Designing an antibody Fv against a DUF4333 domain-containing protein from Acaryochloris marina

Target sequence: MEADIASYFLADTGIEVKFVACPEDVEYKDDNGFSCDLETVDGKKIKISAVVDADADQVSWEVKTGLLSSIKLEQIIKEEFNSSESISVKPDCGSTDIIAYQGDLIKCTVLNSENQKGIVQLVVTDNHGGVRLQDLSSVKWQT

Starting heavy and light variable domains: VH: EVQLLESGGGLVQPGGSLRLSCAASGFNLRYYGMAWVRQAPGKGLEWVSLLRANRREKYYADSVKGRFTISRDNSKNTLFLQMNRLRVEDTAVYFCVRVKDLLLHYMDLWGRGTLVTVSS VL: DIQMTQSPSTLSASVGDRVTMTCRASQTLYGDLAWYQQKPGKAPKLLIYQADVLQSGIPSRFSGSGSGTEFTLTISSLQPDDVATYYCQQYKELYTFGLGTKVEIK

Modelled complex:
């Protein structure tokens, strides 16, 4: 169970897993819900919500909160620059998905059409992947 | 090699039933969402059903709700579509599809399809 | 439901031409848009996901662009092997496909 969760999480998110710890005394009956703790190699933590499927002798699980797509964040930044600043940018939020919670700051780099680099900050606004961007007019472009 | 192979298509009369199978090889079915997509002869693609990997949630297009059931047997690495009360409008090639499931839900691997024909 | 409109329905071009086809969604997708290629008698194949990310193993002559509700698939230099029907697909709320753009060689 723990090893399966770790393998799938890495394959889907690109994030290296240090361990997954699930409750020891999980009763295998239908709809028994429980929570596992996943810790990444860089010390980030995330909850895994799991439910027993007694018919398949397996556990179904998901991540409800704390996981954001780096590619989707990049698309949000791109759209916001285009709509609010009339600027085309190439954002880069990293090569893996991101573990972050409400109130956390995320920094991504952006390149404008002149290949000047800027940094955009995002604040996580809810536990379902909502973000708020900084005032994009205040982004400083480096040469 | 990573593959999906559908089977179980054929000729059936209206009101009949048919069960499609999709054997996965080269990857473990349990780690992915899985879907069925159909294509009527000479027509475009239509999503039919989704089975999510880790929540066991099942979703159906309105046109098949209550008649079709998606399921899987992880020990056989096989996805199923049970089709009941079939109609002529269900005539199509049915594709088994692998779906990314946690964050982005695009369809990254398609089977070759199996033809279902519903006619008198 | 999110509706997907593709245009043109059919596109004829010569080998080596740059071809462009479009996809419009009835609401903002936030990049949850994929493009598929289907050759006659074959299964569809993923080309592009998240509007502009090229799938592994797909030739670099294919590219995606767009945001919001307007998306474009471009083939920079049309090859005979690219004769196919191309479908866009939203995956923001379950799935909806466009009706397809059939690409032919003149």
């Amino acid at each position: 169970m723990e090893a399966d969760i770790a393998s799938y999480f890495l394959a889907d998110t690109g994030i290296e897993v240090k361990f997954v710890a699930c409750p020891e005394d999980v009763e295998y009956k239908d709809d028994n819900g429980f929570s596992c703790d996943l810790e990444t190699v860089d010390g980030k933590k995330i909850k895994i919500s799991a439910v027993v499927d007694a018919d398949a002798d397996q556990v179904s699980w998901e991540v409800k909160t704390g996981l954001l797509s780096s590619i989707k964040l990049e698309q949000i930044i791109k759209e916001e620059f285009n709509s609010s600043e009339s600027i085309s940018v190439k954002p880069d939020c990293g090569s893996t998905d991101i573990i972050a919670y409400q109130g956390d700051l995320i920094k991504c780099t952006v390149l404008n059409s002149e290949n000047q680099k800027g940094i955009v900050q995002l604040v996580v606004t809810d536990n379902h992947g909502g973000v708020r961007l900084q005032d994009l007019s205040s982004v400083k472009w480096q040469t | 090699e990573v593959q999906l192979l559908e089977s179980g298509g054929g000729l059936v009369q209206p009101g009949g039933s048919l069960r499609l199978s999709c054997a996965a090889s080269g990857f473990n079915l349990r780690y992915y969402g899985m879907a069925w997509v159909r294509q009527a002869p000479g027509k475009g693609l239509e999503w039919v059903s989704l089975l999510r990997a880790n929540r066991r949630e099942k979703y159906y297009a309105d046109s098949v709700k209550g008649r079709f059931t998606i399921s899987r047997d992880n020990s056989k690495n096989t996805l199923f579509l049970q089709m009941n009360r079939l109609r002529v409008e269900d005539t199509a090639v049915y594709f088994c599809v692998r779906v990314k499931d946690l964050l982005l839900h695009y369809m990254d691997l398609w089977g070759r399809g199996t033809l279902v024909t519903v006619s008198s | 439901d999110i509706q997907m409109t593709q245009s043109p329905s059919t596109l004829s071009a010569s080998v080596g031409d740059r071809v462009t086809m479009t996809c419009r969604a009835s609401q903002t997708l936030y990049g949850d848009l994929a493009w598929y290629q289907q050759k006659p008698g074959k299964a569809p194949k993923l080309l592009i996901y998240q509007a502009d990310v090229l799938q592994s193993g797909i030739p670099s002559r294919f590219s995606g662009s767009g945001s919001g509700t307007e998306f474009t698939l471009t083939i920079s230099s049309l090859q005979p092997d690219d004769v196919a029907t191309y479908y866009c697909q939203q995956y923001k709320e379950l799935y909806t496909f466009g009706l397809g753009t059939k690409v032919e060689i003149k």

The site offered a mixed surface. In the starting model, the heavy chain met target Y8, W61 and L67 among the acidic D4, D12, E62 and D97, while the light chain faced helical target residues I71, K72, K78 and E79. Numbering runs sequentially along each chain and follows no antibody scheme. All structures, and all judgments of whether binding rose, fell or held, were computed rather than measured. Each candidate was built on the best design so far, called the parent sequence.

1. Heavy Y31F/L103S with light D32Y ranked worse than the starting design. The replacements removed the hydroxyl of heavy Y31, a residue hydrogen-bonded to target D4, shortened a leucine lying against target L67, S69 and D97, and ended a salt bridge to target K72. No reliable complex emerged, and the three effects could not be separated.

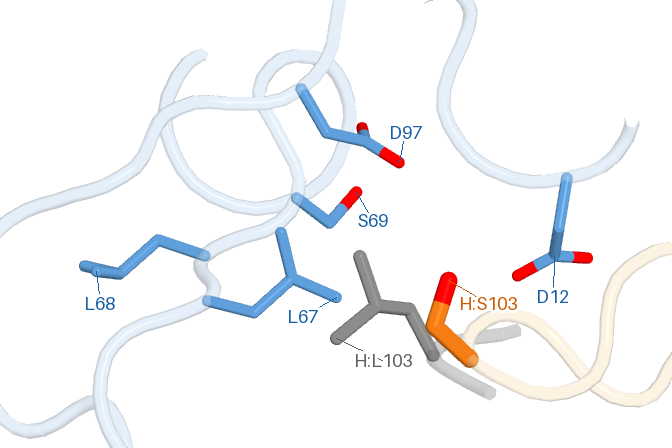
Heavy L103S is overlaid on the parent pose near target L67, S69 and D97, with the old side chain gray, the new one orange and target residues blue. Each close-up shows one of several predicted models, with close polar atoms joined by dashes; only those that persist from model to model count as bonds in the text.

2. Light G31V reduced predicted binding. The glycine in CDR-L1 had only grazed target Q75 and E79. A branched valine may have crowded that approach or strained the loop, although the candidate could not be placed well enough to tell.

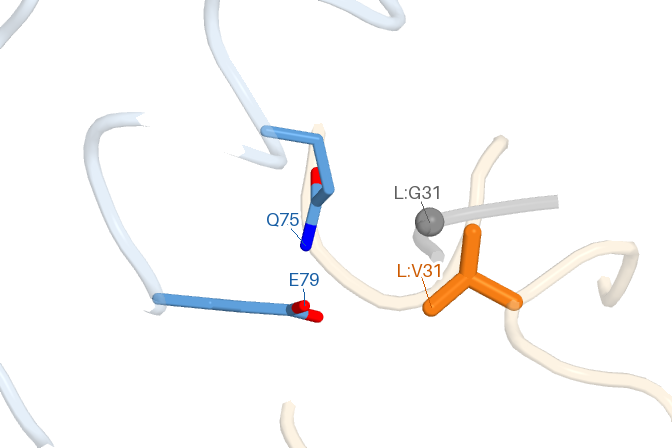
Light G31V is shown beside target Q75 and E79.

3. Heavy L103D was computed to be unfavorable. Leucine had rested against target L67, S69 and D97. The new binding geometry was uncertain, but aspartate presumably gave up nonpolar contact while bringing a negative charge toward target D97.

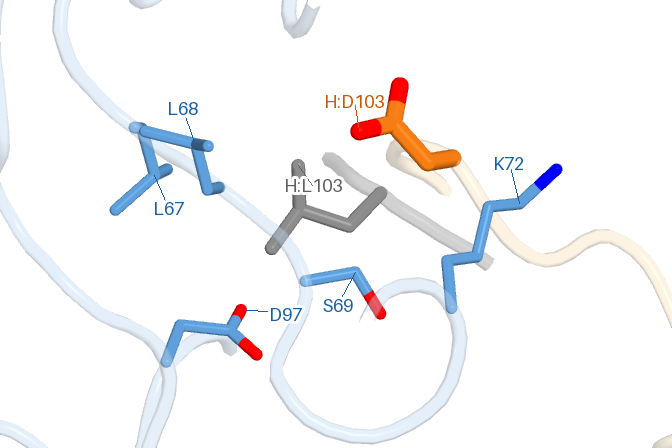
Heavy L103D appears with target L67, L68, S69, K72 and D97.

4. Light Y30H improved predicted binding and entered the parent sequence. Tyrosine had merely skimmed target K72, Q75 and E79. Histidine settled against target I76 and hydrogen-bonded to E79, with the backbone also taking part. Its smaller ring, bearing polar nitrogens, probably fitted this helical face more closely.

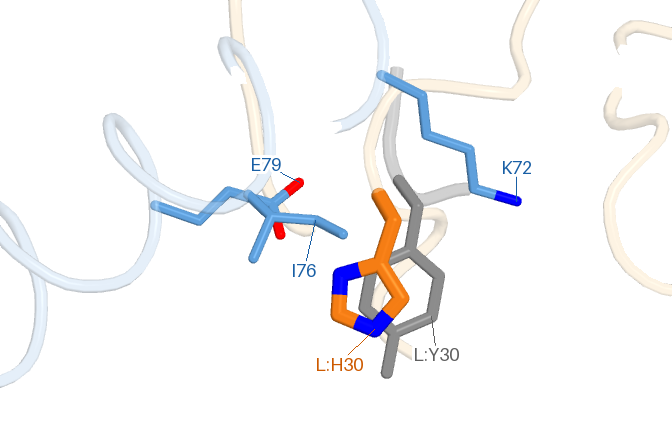
Light Y30H is drawn with target K72, I76 and E79.

5. Heavy D101F/L103N/L104I ranked far worse. Within CDR-H3, heavy D101 had lacked a persistent partner, whereas L103 covered target L67, L68, S69 and D97, and heavy L104 met target S69, I71 and K72. The candidate had no dependable placement. Another polar residue at heavy 103 was a plausible cause, but either neighboring replacement could have contributed.

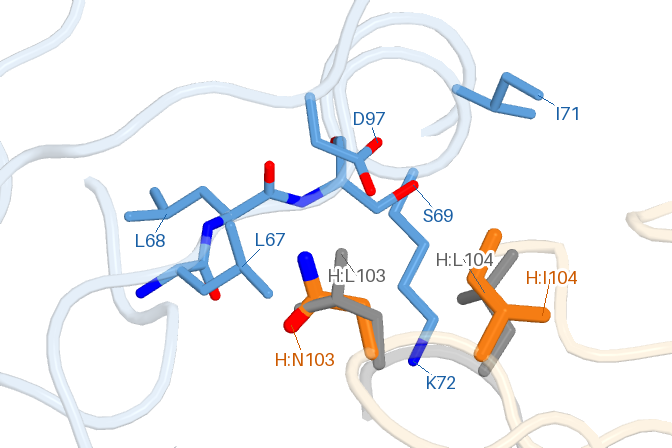
Heavy L103N/L104I is shown among target L67, L68, S69, I71, K72 and D97.

6. Heavy L102I/L104T with light D32Q was expected to be a much weaker binder. Heavy L102 had contacted target D12 and V63, and both leucines gave way to side chains that branch nearer the backbone. Glutamine also removed the charge paired with target K72. Without a trustworthy complex, altered shape and lost charge both remained possible explanations.

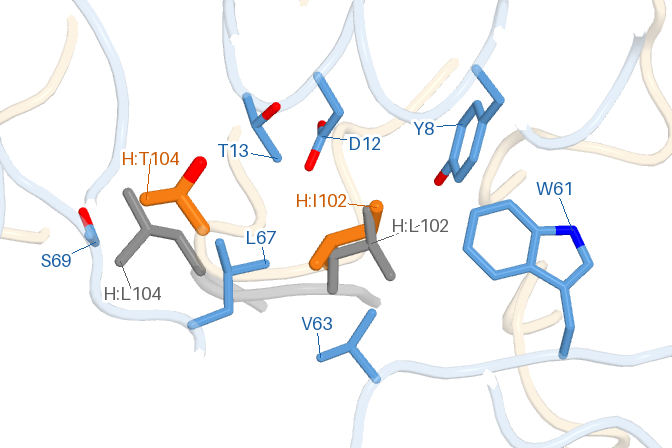
Heavy L102I/L104T appears near target Y8, D12, W61, V63 and S69.

7. Heavy R52I/L104H with light Y49D was predicted to be severely damaging. Heavy R52 had formed a salt bridge with target E62, which isoleucine could not supply. The other replacements put polar groups where heavy L104 and, marginally, light Y49 had met the nonpolar target I71. The new contacts were unresolved, and no single replacement could be blamed.

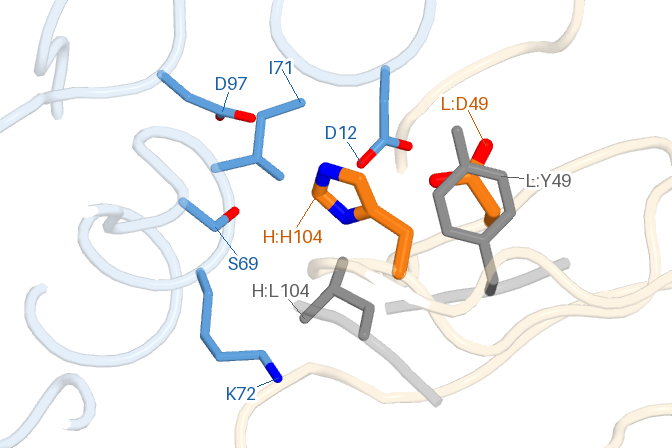
Heavy L104H and light Y49D are shown with target S69, I71 and K72.

8. Light D32L alone sharply reduced predicted binding. Aspartate had paired with target K72; leucine, similarly branched but uncharged, yielded no convincing complex. This suggested that the salt bridge was important, consistent with candidates 1 and 6, which also lacked it.

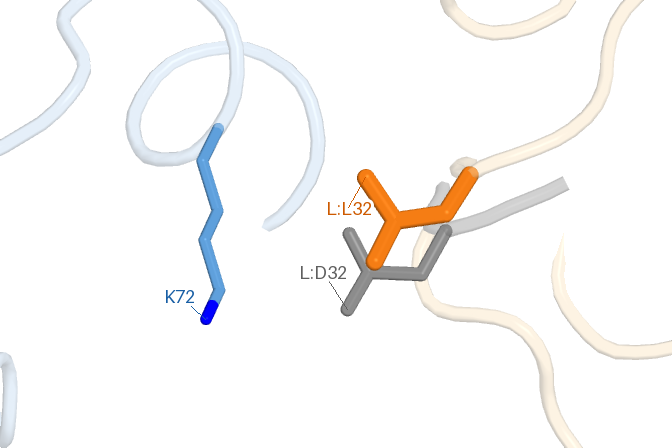
Light D32L is drawn beside target K72.

9. Heavy K100Q was computed to be highly unfavorable. Lysine had made a salt bridge to target D12, and the glutamine version could not be positioned reliably. Since glutamine can still donate hydrogen bonds, the positive charge or reach of lysine was probably what mattered.

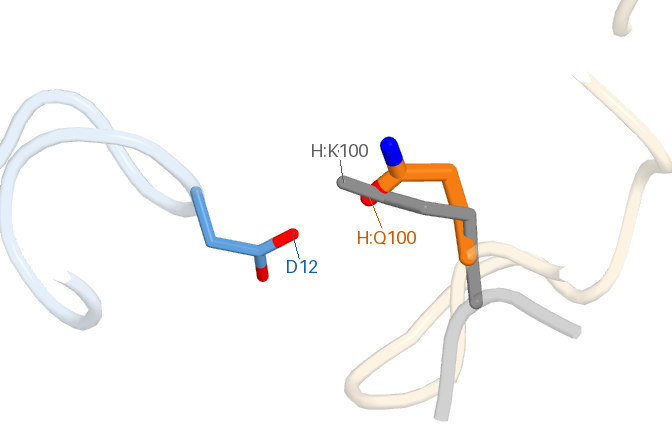
Heavy K100Q is drawn beside target D12.

10. Light Y49F left predicted binding essentially unchanged and was not retained. This framework tyrosine had only brushed target I71, whereas phenylalanine packed against it; elsewhere, heavy R55 gained contact with target E62. The hydroxyl appeared dispensable, but the added contacts brought no clear advantage.

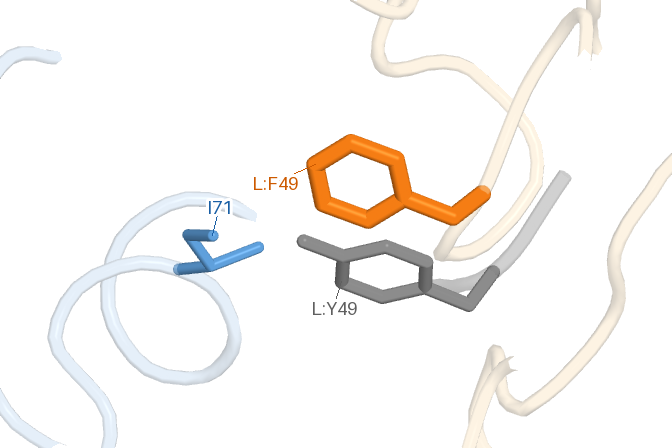
Light Y49F appears next to target I71.

11. Heavy R30H/L104R with light G31A ranked far worse. In the parent sequence, heavy R30 hydrogen-bonded to the backbone of target V59, and light G31 lay at the edge of target Q75 and E79. Arginine at heavy 104 may have been repelled by target K72, against which leucine had packed, and alanine may have shared valine's difficulty in candidate 2. No credible complex was available to distinguish these causes.

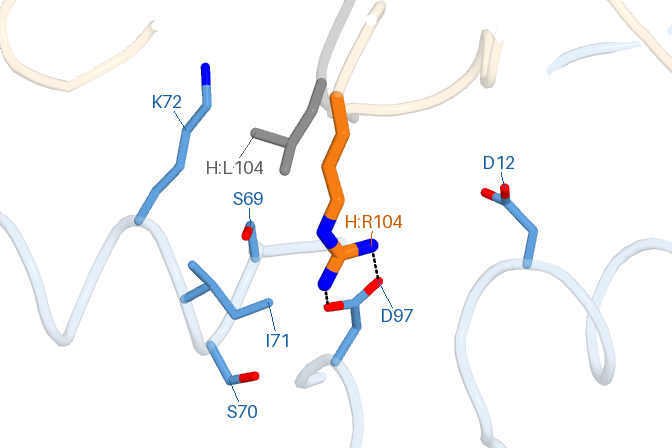
Heavy L104R is shown among target D12, S69, I71, K72 and D97.

12. Heavy Y31S/R55Y was predicted to be advantageous, and both replacements were carried forward. In CDR-H2, arginine had scarcely reached target D53, whereas tyrosine laid its ring against target D53 and S60. Heavy S31 gave up a hydrogen bond to target D4 and packing with Y8 and W61, keeping only a faint touch on Y8. Heavy L102 gained contact with target L67, and light H30 with target E79, although heavy E57 approached the like-charged target E62. The benefit may have come from a resettling of the whole interface.

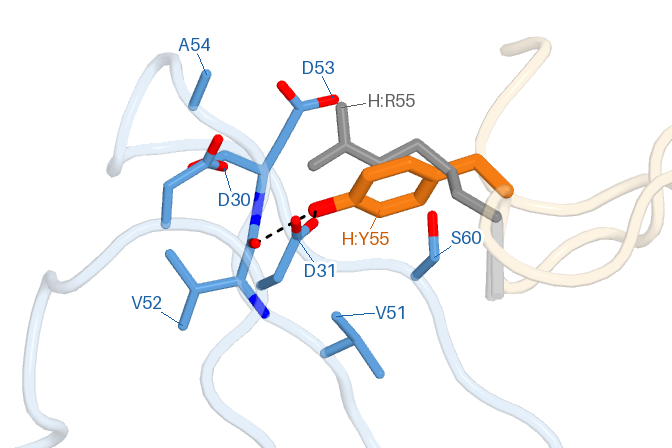
Heavy R55Y appears with target D30, D31, V51, D53 and S60.

13. Heavy D101S with light T28I/L29M was expected to be a stronger binder and became the parent sequence. Serine hydrogen-bonded to target Y8, which aspartate had hardly contacted. Light I28 packed against target E79 as threonine had, and light M29 remained as peripheral as leucine. Heavy L102 exchanged contact with target L67 for W61, while heavy R56 lost contact with target V51. The new bond and one less negative charge near an acidic surface may have helped, but no replacement was tested alone.

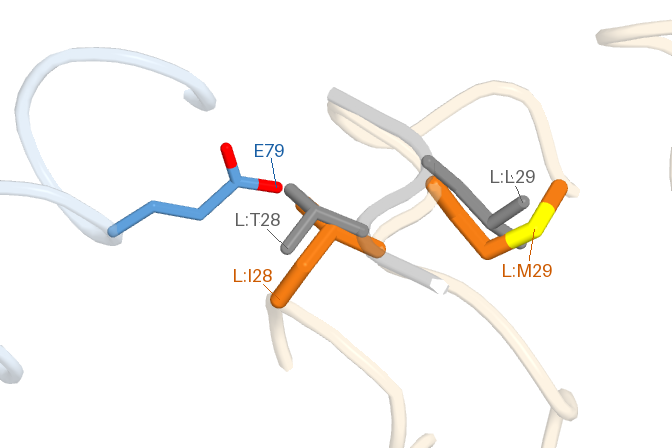
Light T28I/L29M is drawn beside target E79.

14. Heavy Y55R with light D52E ranked about level with the parent sequence, which was kept. Tyrosine, by now resting on target V51, gave way to an arginine forming salt bridges with target D30, D31 and D53. Glutamate preserved the pairing with target K78. The extra bridges gave no evident net gain, perhaps because charged groups must shed water to pair. This result also cautioned against crediting tyrosine alone for candidate 12.

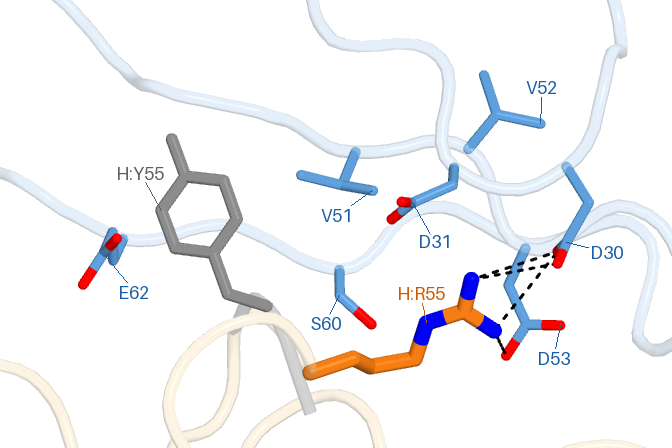
Heavy Y55R is shown with target D30, D31, V51 and D53.

15. Heavy R30G was predicted to be tolerated, with little change, and was not adopted. The arginine had begun in a salt bridge with target D4 but now only skirted D4, V59, S60 and W61. Glycine kept a glancing contact with target S60, so the long side chain apparently contributed little at this stage.

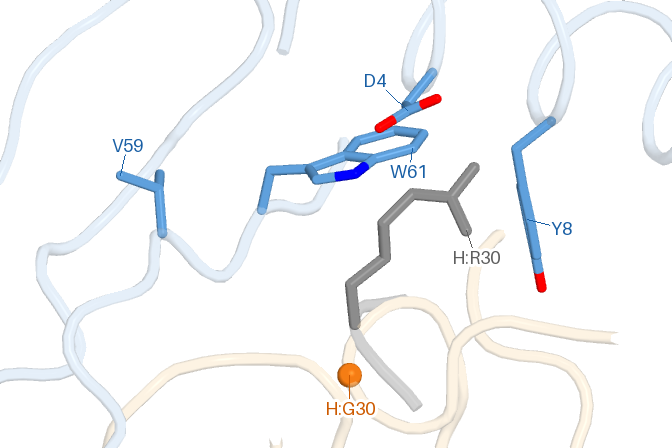
Heavy R30G appears near target D4, Y8, V59 and W61.

Candidate 13 was the best design overall and ranked far better than the start. It carried heavy Y31S/R55Y/D101S and light T28I/L29M/Y30H, and its interface was modelled with confidence.

Final sequence: VH: EVQLLESGGGLVQPGGSLRLSCAASGFNLRSYGMAWVRQAPGKGLEWVSLLRANYREKYYADSVKGRFTISRDNSKNTLFLQMNRLRVEDTAVYFCVRVKSLLLHYMDLWGRGTLVTVSS VL: DIQMTQSPSTLSASVGDRVTMTCRASQIMHGDLAWYQQKPGKAPKLLIYQADVLQSGIPSRFSGSGSGTEFTLTISSLQPDDVATYYCQQYKELYTFGLGTKVEIK

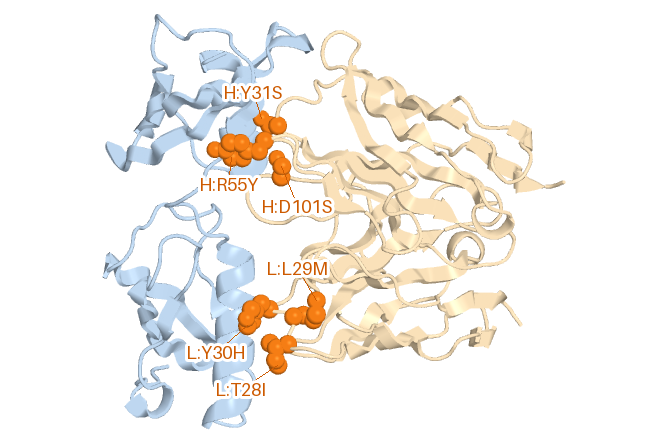
The final complex is shown with the target pale blue, the binder pale orange and side chains that differ from the start as orange spheres.

Against this target, the predictions favored a nonpolar CDR-H3 segment supported by complementary charges. Single replacements argued most strongly for positive heavy K100 opposite target D12 and negative light D32 opposite target K72. They also supported nonpolar heavy L103 beside target L67 and glycine at light 31. Leucines at heavy 102, against target Y8, F9 and W61, and heavy 104, against target I71 and K72, seemed worth keeping, although they were changed only in combinations.

Histidine at light 30, hydrogen-bonding to target E79, was the one predicted gain traced to a single replacement. Serines at heavy 31 and 101, both meeting target Y8, belonged to favored combinations, while heavy 30 and 55 and light 49 and 52 allowed some latitude. The predictions disfavored neutralizing either key charge, making the CDR-H3 leucines polar or charged, and enlarging light G31.